The target is a transcription regulator AsnC/Lrp ligand binding domain-containing protein from Methanocella.

Target sequence: MYTSFVGLNIDINEEDNIEESLLRMDNVIEIYKMMQPFDLFIKVYADNIRILETTVEEIRKLNGIYKTYNFLAVQQKKGLK

Starting antibody Fv, numbered sequentially along each chain: VH: QVQLVQSGAEVKKPGSSVKVSCKASGGSVRILSISWVRQAPGQGLEWMGWIRRILGATNYAQKFQGRVIITADESSNTAYMELNSLKSEDTAVYYCAKELPILVEEGGKYYIVFGLIWGQGTMVTVSS VL: DIVLTQTPLSLPVSLGDQASISCRSSQSVVESNNYAYLHWYLQKPGQSPKLLIYKVSNRASGVPDRFSGSGSGTDFTLKISRVEAEDLGVYFCSQPGRGLSYTFGAGTKLELK

This is the structural model for those sequences.
């Protein structure tokens, strides 16, 4: 099981399109609208690392995403299940 | 690549229940959004509902609300659709399906669209 | 909810004919990217449905160029320039809805005269 947290800076005019795509993606399990430093902060979750990488790369390519910050988690120490 | 394999055909009496299984491979039913769709003989396709186990969420079409229960079992990697109080009109092929993201380039811009991939179908016959 | 109305429900053809199938949406699909998410599926006899055309006009992998999709707003069309035996079956349009729901047309059976 692999988790990445991904920060996204986006074109405000494309926000609805981007959010709709993220909402429908199976591997995107949490979406947060942020005050800073990102516009959106998402949790991506996958059974293997290649699915995780592919998901992040598909998101990076979406129209209206200016920049993507990928934070691969190595281990969850505490959290809700 | 995700594949969906369903349980075999069933013959049921009116008033009984049926529970159809959909085993996933190449992905976890914990994460996958699994939908159920049926097709009566000679009729069109009718969406019944979906489950996304990791979110603890289900959504049922209004026509089936109160009669359908969609579940997922992570240990067997299998989704289930249970339809209660069967009537002859419930005779149909029942499919499980999952959205497949497709990356599309149009005019130098990228979009994700979602098509469906389908299980092989399960015939359920309700006869008195 | 959106209703998709297909016409005709049955389309008898001879091999080599041109075929045209219509799908009308009861209202425009709400999309965040301003593109219609109307898809077409072909269900051959004894098989599960398979994606034929996605996003109005894009052919799925392996779909021959005799298939074309067009349309906008509420009116969409699937055309087959020369019907072959392998094209026989039921065609239906579909739109994803809000809440991950799906709407399907009633289907058009393409069959020999």

All structures and effects on binding described here come from a computer model, and none is measured.

The first mutant changes light-chain leucine 100 to isoleucine in CDR-L3, where the leucine rests against target Arg24. Computed binding holds steady, and the starting sequence remains the working design. Ile100 meets the same arginine, suggesting that either hydrophobic shape fits. A new salt bridge from light-chain Arg98 to target Asp16 brings no evident benefit.

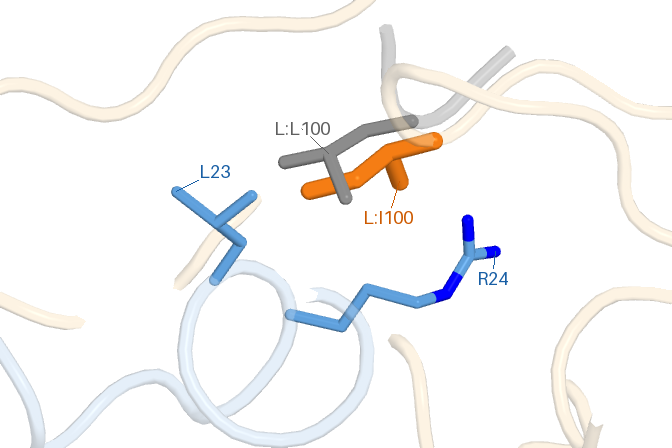
Light-chain leucine 100 (gray) to isoleucine (orange), with target Leu23 and Arg24 in blue. Only one of the repeated predictions is pictured each time, with dashes for its possible hydrogen bonds; a bond that most other predictions lack is treated as absent in the text.

Next come heavy-chain leucine 32 to isoleucine in CDR-H1 and heavy-chain phenylalanine 114 to leucine in CDR-H3. Leu32 grazes target Asp26, while Phe114 lies against target Arg24 and Met25. Computed binding goes down sharply, and both mutations are dropped. The model cannot place this mutant reliably. Losing the broad aromatic ring is a plausible cause, but the two effects are not separated.

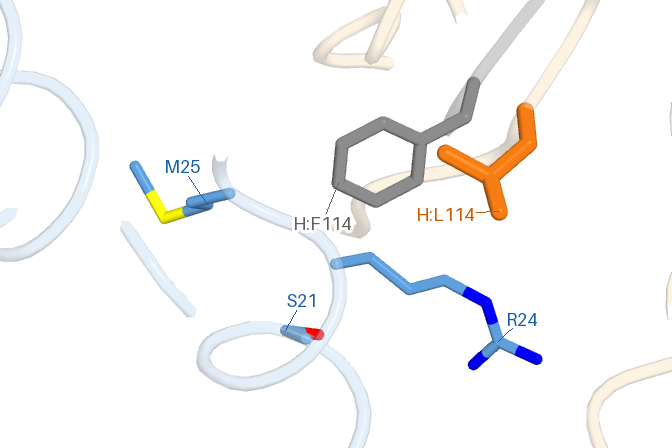
Heavy-chain phenylalanine 114 to leucine, beside target Ser21, Arg24 and Met25.

Heavy-chain arginine 30 to glutamine in CDR-H1 is paired with heavy-chain arginine 52 to glycine in CDR-H2. Arg30 leans on and hydrogen-bonds to target Tyr45, and Arg52 donates hydrogen bonds to the target backbone at Met25, Asp26 and Val28. The pair sends computed binding down and is discarded. No dependable pose emerges, although glycine has no side chain to reach that backbone, which may contribute.

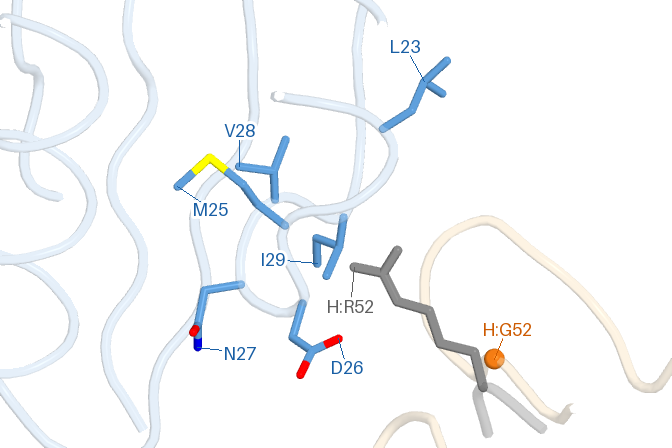
Heavy-chain arginine 52 to glycine, overlaid on the earlier pose near target Met25, Asp26 and Val28.

In CDR-L1, light-chain asparagine 34 to tyrosine replaces a residue that only brushes target Asn17. Computed binding goes up, and this becomes the working design. Tyr34 presses against Asn17 and forms a backbone hydrogen bond with it, while heavy-chain Phe114 gains contact with target Ser21. The larger ring probably seats the loop more snugly on this target helix.

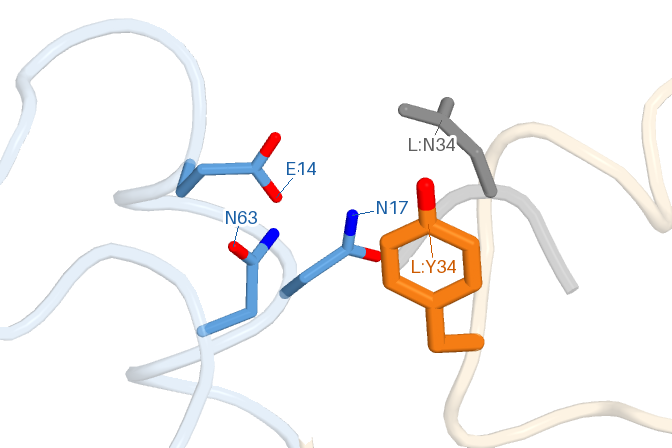
Light-chain asparagine 34 to tyrosine near target Glu14, Asn17 and Asn63, with the old binder overlaid on the new pose.

Light-chain glycine 99 to histidine alters a CDR-L3 position in faint contact with target Glu20 and Arg24. There is little change in computed binding, so the glycine stays. His99 finds no lasting partner on the target, which may be why the added ring makes no difference.

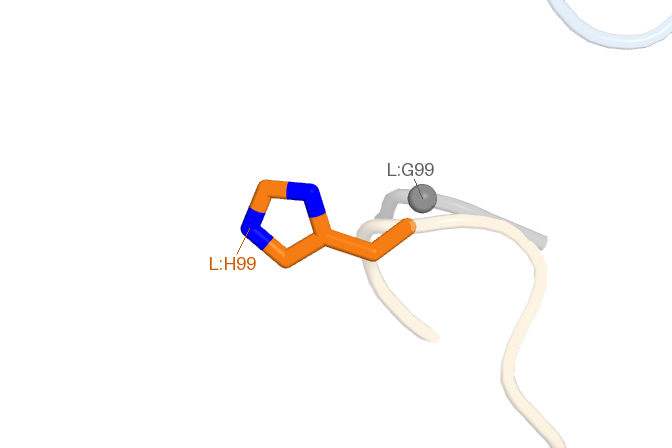
Light-chain glycine 99 to histidine, with no target residue near enough to draw.

One position earlier, light-chain arginine 98 to asparagine replaces a side chain that forms a salt bridge with target Glu20 in the working design. Computed binding goes down, and the arginine is kept. Short, neutral Asn98 makes no stable target contact, suggesting that this acidic patch favors a long, positive side chain.

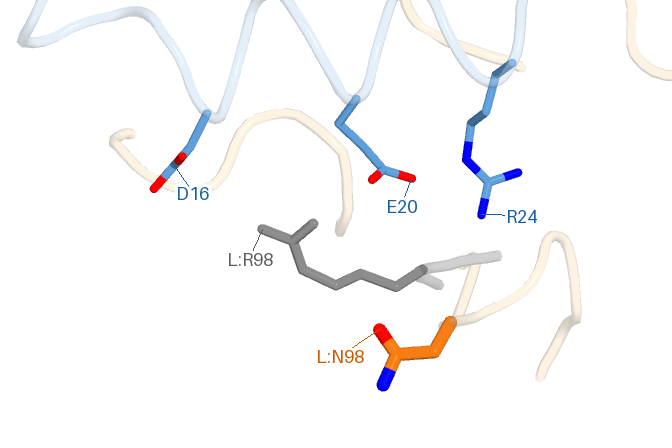
Light-chain arginine 98 to asparagine, with target Asp16, Glu20 and Arg24.

Also in CDR-L3, light-chain tyrosine 102 to histidine exchanges a ring that just reaches target Arg24. Computed binding stays level, and the mutation is not retained. His102 is equally peripheral, so neither ring appears to contribute much directly.

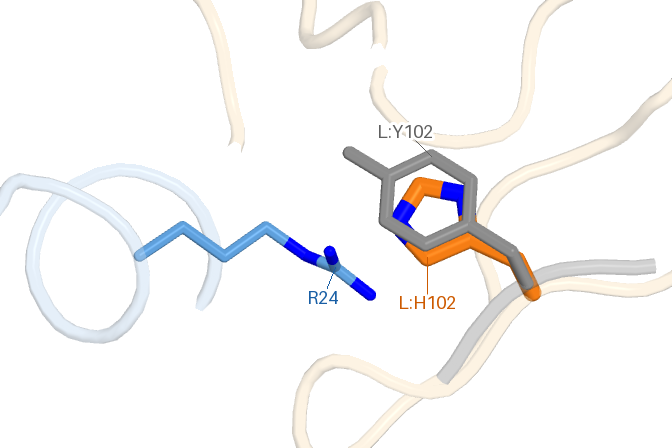
Light-chain tyrosine 102 to histidine, beside target Arg24.

The following mutant combines light-chain leucine 100 to valine with light-chain tyrosine 102 to lysine. Leu100 sits against target Arg24, and Tyr102 skims it. Together the mutations take computed binding down, and neither is kept. Val100 preserves the packing, but Lys102 puts a positive charge near Arg24. Light-chain Tyr34 loses its packing on target Asn17 and light-chain Arg98 its bridge to target Glu20, although hydrogen bonds form elsewhere. Charge repulsion is a likely cause, but the valine may share the blame.

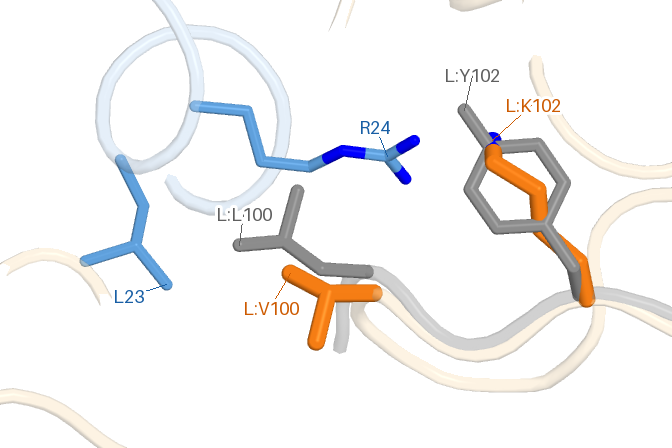
Light-chain leucine 100 to valine and tyrosine 102 to lysine near target Leu23 and Arg24, with the old binder overlaid on the new pose.

Heavy-chain serine 28 to asparagine in CDR-H1 comes with light-chain tyrosine 35 to tryptophan in CDR-L1. The serine lightly touches target Asp47, and the tyrosine rests on target Glu20. Up goes computed binding, and both mutations join the working design. Asn28 only skirts target Met1 and Asp47, whereas Trp35 spans target Asn17 and Glu20. The wider ring may help by covering more of the helix, though neither mutation is tested alone.

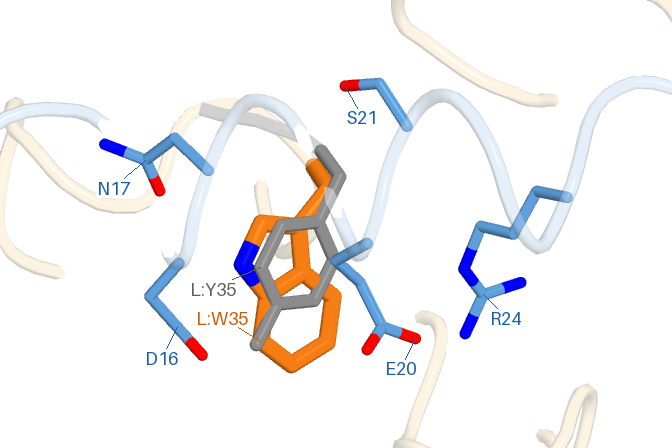
Light-chain tyrosine 35 to tryptophan, with target Asp16, Asn17, Glu20, Ser21 and Arg24.

In CDR-H3, heavy-chain isoleucine 112 to alanine shortens a side chain nestled against target Met25 and Leu62. Computed binding hardly moves, and the isoleucine remains. Ala112 makes only glancing contact with target Ser21 and Leu62, but heavy-chain Leu103 now settles on target Lys61, perhaps making up the difference.

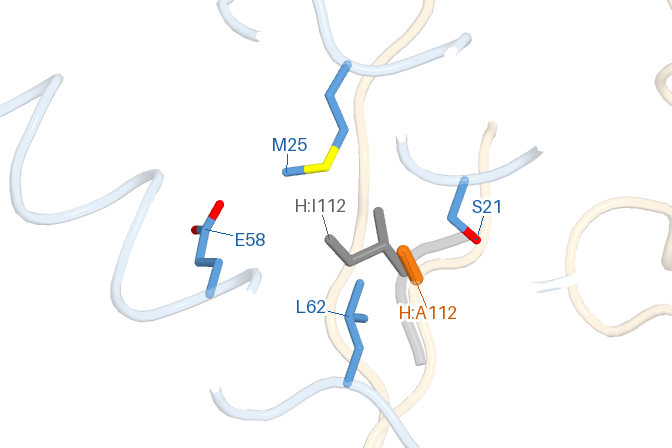
Heavy-chain isoleucine 112 to alanine, among target Ser21, Met25, Glu58 and Leu62.

Heavy-chain leucine 32 to tyrosine revisits the CDR-H1 residue that grazes target Asp26. With computed binding essentially unchanged, the working design keeps leucine. Tyr32 touches Asp26 just as lightly. This tolerance hints that losing heavy-chain Phe114 drove the earlier steep drop, although isoleucine at position 32 could have had its own cost.

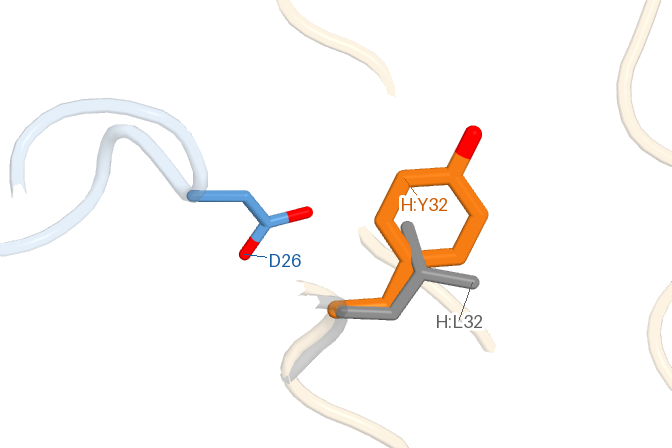
Heavy-chain leucine 32 to tyrosine, beside target Asp26.

Another mutant pairs heavy-chain arginine 52 to lysine with heavy-chain leucine 103 to arginine. Arg52 hydrogen-bonds to the target backbone at Leu23, Met25, Asp26 and Val28, while Leu103 in CDR-H3 scarcely reaches target Glu58 and Lys61. Computed binding goes up, and both are carried forward. Lys52 keeps only the bond to Asp26, and Arg103 lies along Glu58 and forms a salt bridge with it. Heavy-chain Leu32 and Tyr110 gain packing on target Asp26 and Leu62, respectively, while heavy-chain Phe114 loses it on target Met25. The new charge pair plausibly outweighs the lost bonds, but its share is not isolated.

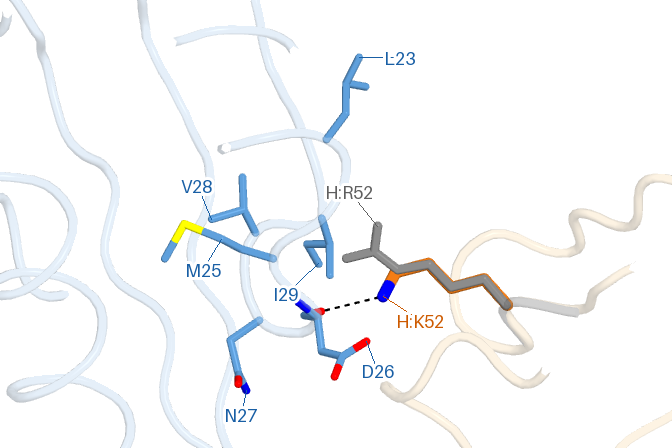
Heavy-chain arginine 52 to lysine, with target Leu23, Met25, Asp26 and Val28.

Heavy-chain arginine 103 to leucine is then combined with light-chain tyrosine 34 to glycine. Arg103 pairs with target Glu58, and Tyr34 lies against target Asn17. Computed binding goes far down, so the working design stands. Leu103 merely brushes target Glu58 and Lys61, Gly34 has no persistent contact, and light-chain Ser32 loses its backbone hydrogen bond to Asn17. A new salt bridge from heavy-chain Lys52 to target Asp26 does not compensate. Loosening the hold on separate target helices at once may explain the size of the drop.

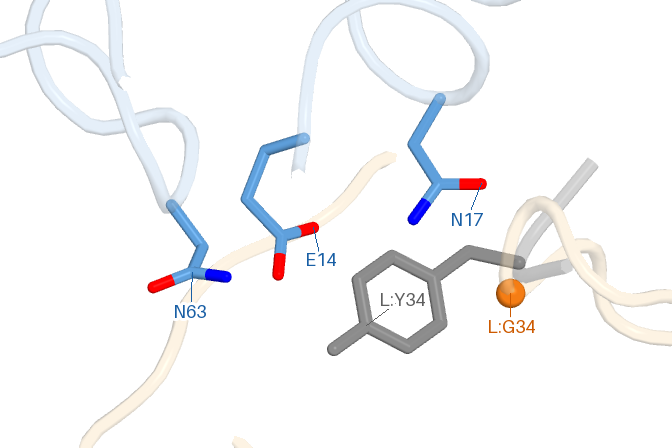
Light-chain tyrosine 34 to glycine, near target Glu14, Asn17 and Asn63.

Heavy-chain isoleucine 112 to leucine accompanies light-chain asparagine 33 to serine in CDR-L1. Ile112 contacts target Met25 and Leu62, and Asn33 sits at the fringe of target Asp16 and Asn17. Computed binding is about the same, and neither mutation is adopted. Leu112 keeps those contacts and adds target Glu58, while Ser33 stays marginal near Asn17. Both swaps seem too conservative to matter.

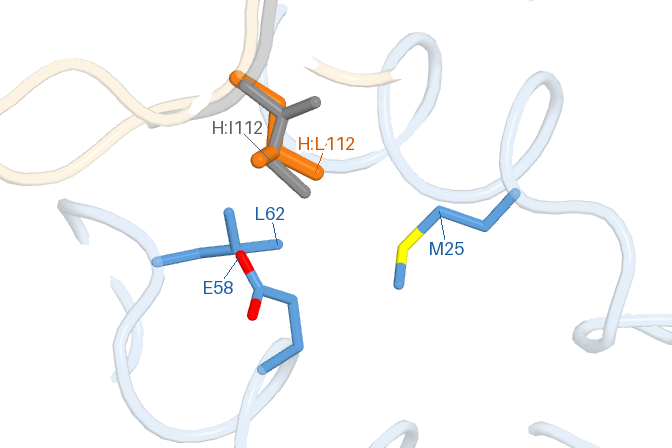
Heavy-chain isoleucine 112 to leucine, with target Met25, Glu58 and Leu62.

Within CDR-H3, heavy-chain glutamate 99 to arginine is paired with heavy-chain tyrosine 110 to serine. Glu99 forms a salt bridge with target Arg24. Tyr110 covers target Lys61 and Leu62 and bonds backbone to backbone with target Asn63. Computed binding shows no real shift, and the working design is unchanged. Arg99 bridges to target Asp26 instead and hydrogen-bonds to the Arg24 backbone. Ser110 loses the ring's packing but retains the backbone bond, and heavy-chain Arg103 picks up Lys61. The charge reversal is probably tolerated because target partners of both signs lie within reach.

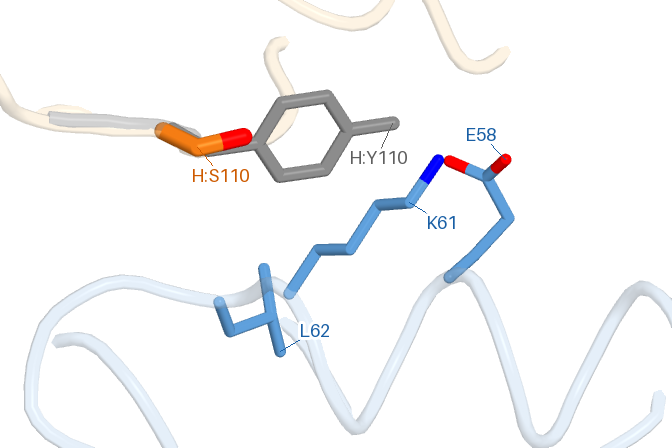
Heavy-chain tyrosine 110 to serine, near target Glu58, Lys61 and Leu62.

The best design overall carries heavy-chain serine 28 to asparagine, arginine 52 to lysine and leucine 103 to arginine, plus light-chain asparagine 34 to tyrosine and tyrosine 35 to tryptophan. Relative to the start, computed binding goes up by a large margin, and the interface is confidently predicted.

Final sequence: VH: QVQLVQSGAEVKKPGSSVKVSCKASGGNVRILSISWVRQAPGQGLEWMGWIKRILGATNYAQKFQGRVIITADESSNTAYMELNSLKSEDTAVYYCAKELPIRVEEGGKYYIVFGLIWGQGTMVTVSS VL: DIVLTQTPLSLPVSLGDQASISCRSSQSVVESNYWAYLHWYLQKPGQSPKLLIYKVSNRASGVPDRFSGSGSGTDFTLKISRVEAEDLGVYFCSQPGRGLSYTFGAGTKLELK

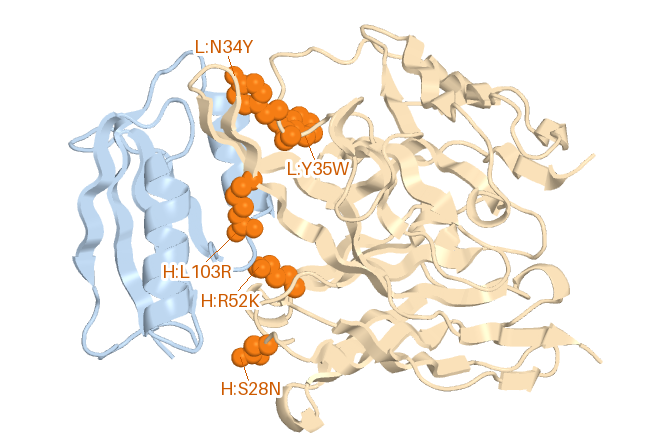
The whole final complex, with the target in pale blue, the binder in pale orange and the mutated side chains as orange spheres.

Against this target, the predictions favor large aromatic residues at light-chain positions 34 and 35, covering the target helix around Asn17 and Glu20, with light-chain Arg98 pairing with target Asp16 and Glu20. Tyr34 and Arg98 have the clearest support, since single mutations test them. On the heavy chain, paired mutations suggest arginine at 103 facing target Glu58, phenylalanine at 114 against target Ser21 and Arg24, and a long hydrogen-bond donor at 52 reaching the target backbone at Asp26. Heavy-chain Asn28 and Arg30 also hydrogen-bond to target Asp47 and Tyr45, respectively, in the final model.

Heavy-chain positions 32 and 112 tolerate changes in size, and bulk that finds no partner, as at light-chain 99, brings no predicted gain. The predictions argue against shrinking the side chains at light-chain 34 and 98 or heavy-chain 103 and 114, against glycine at heavy-chain 52, and against a positive charge beside target Arg24 with no acidic partner in reach.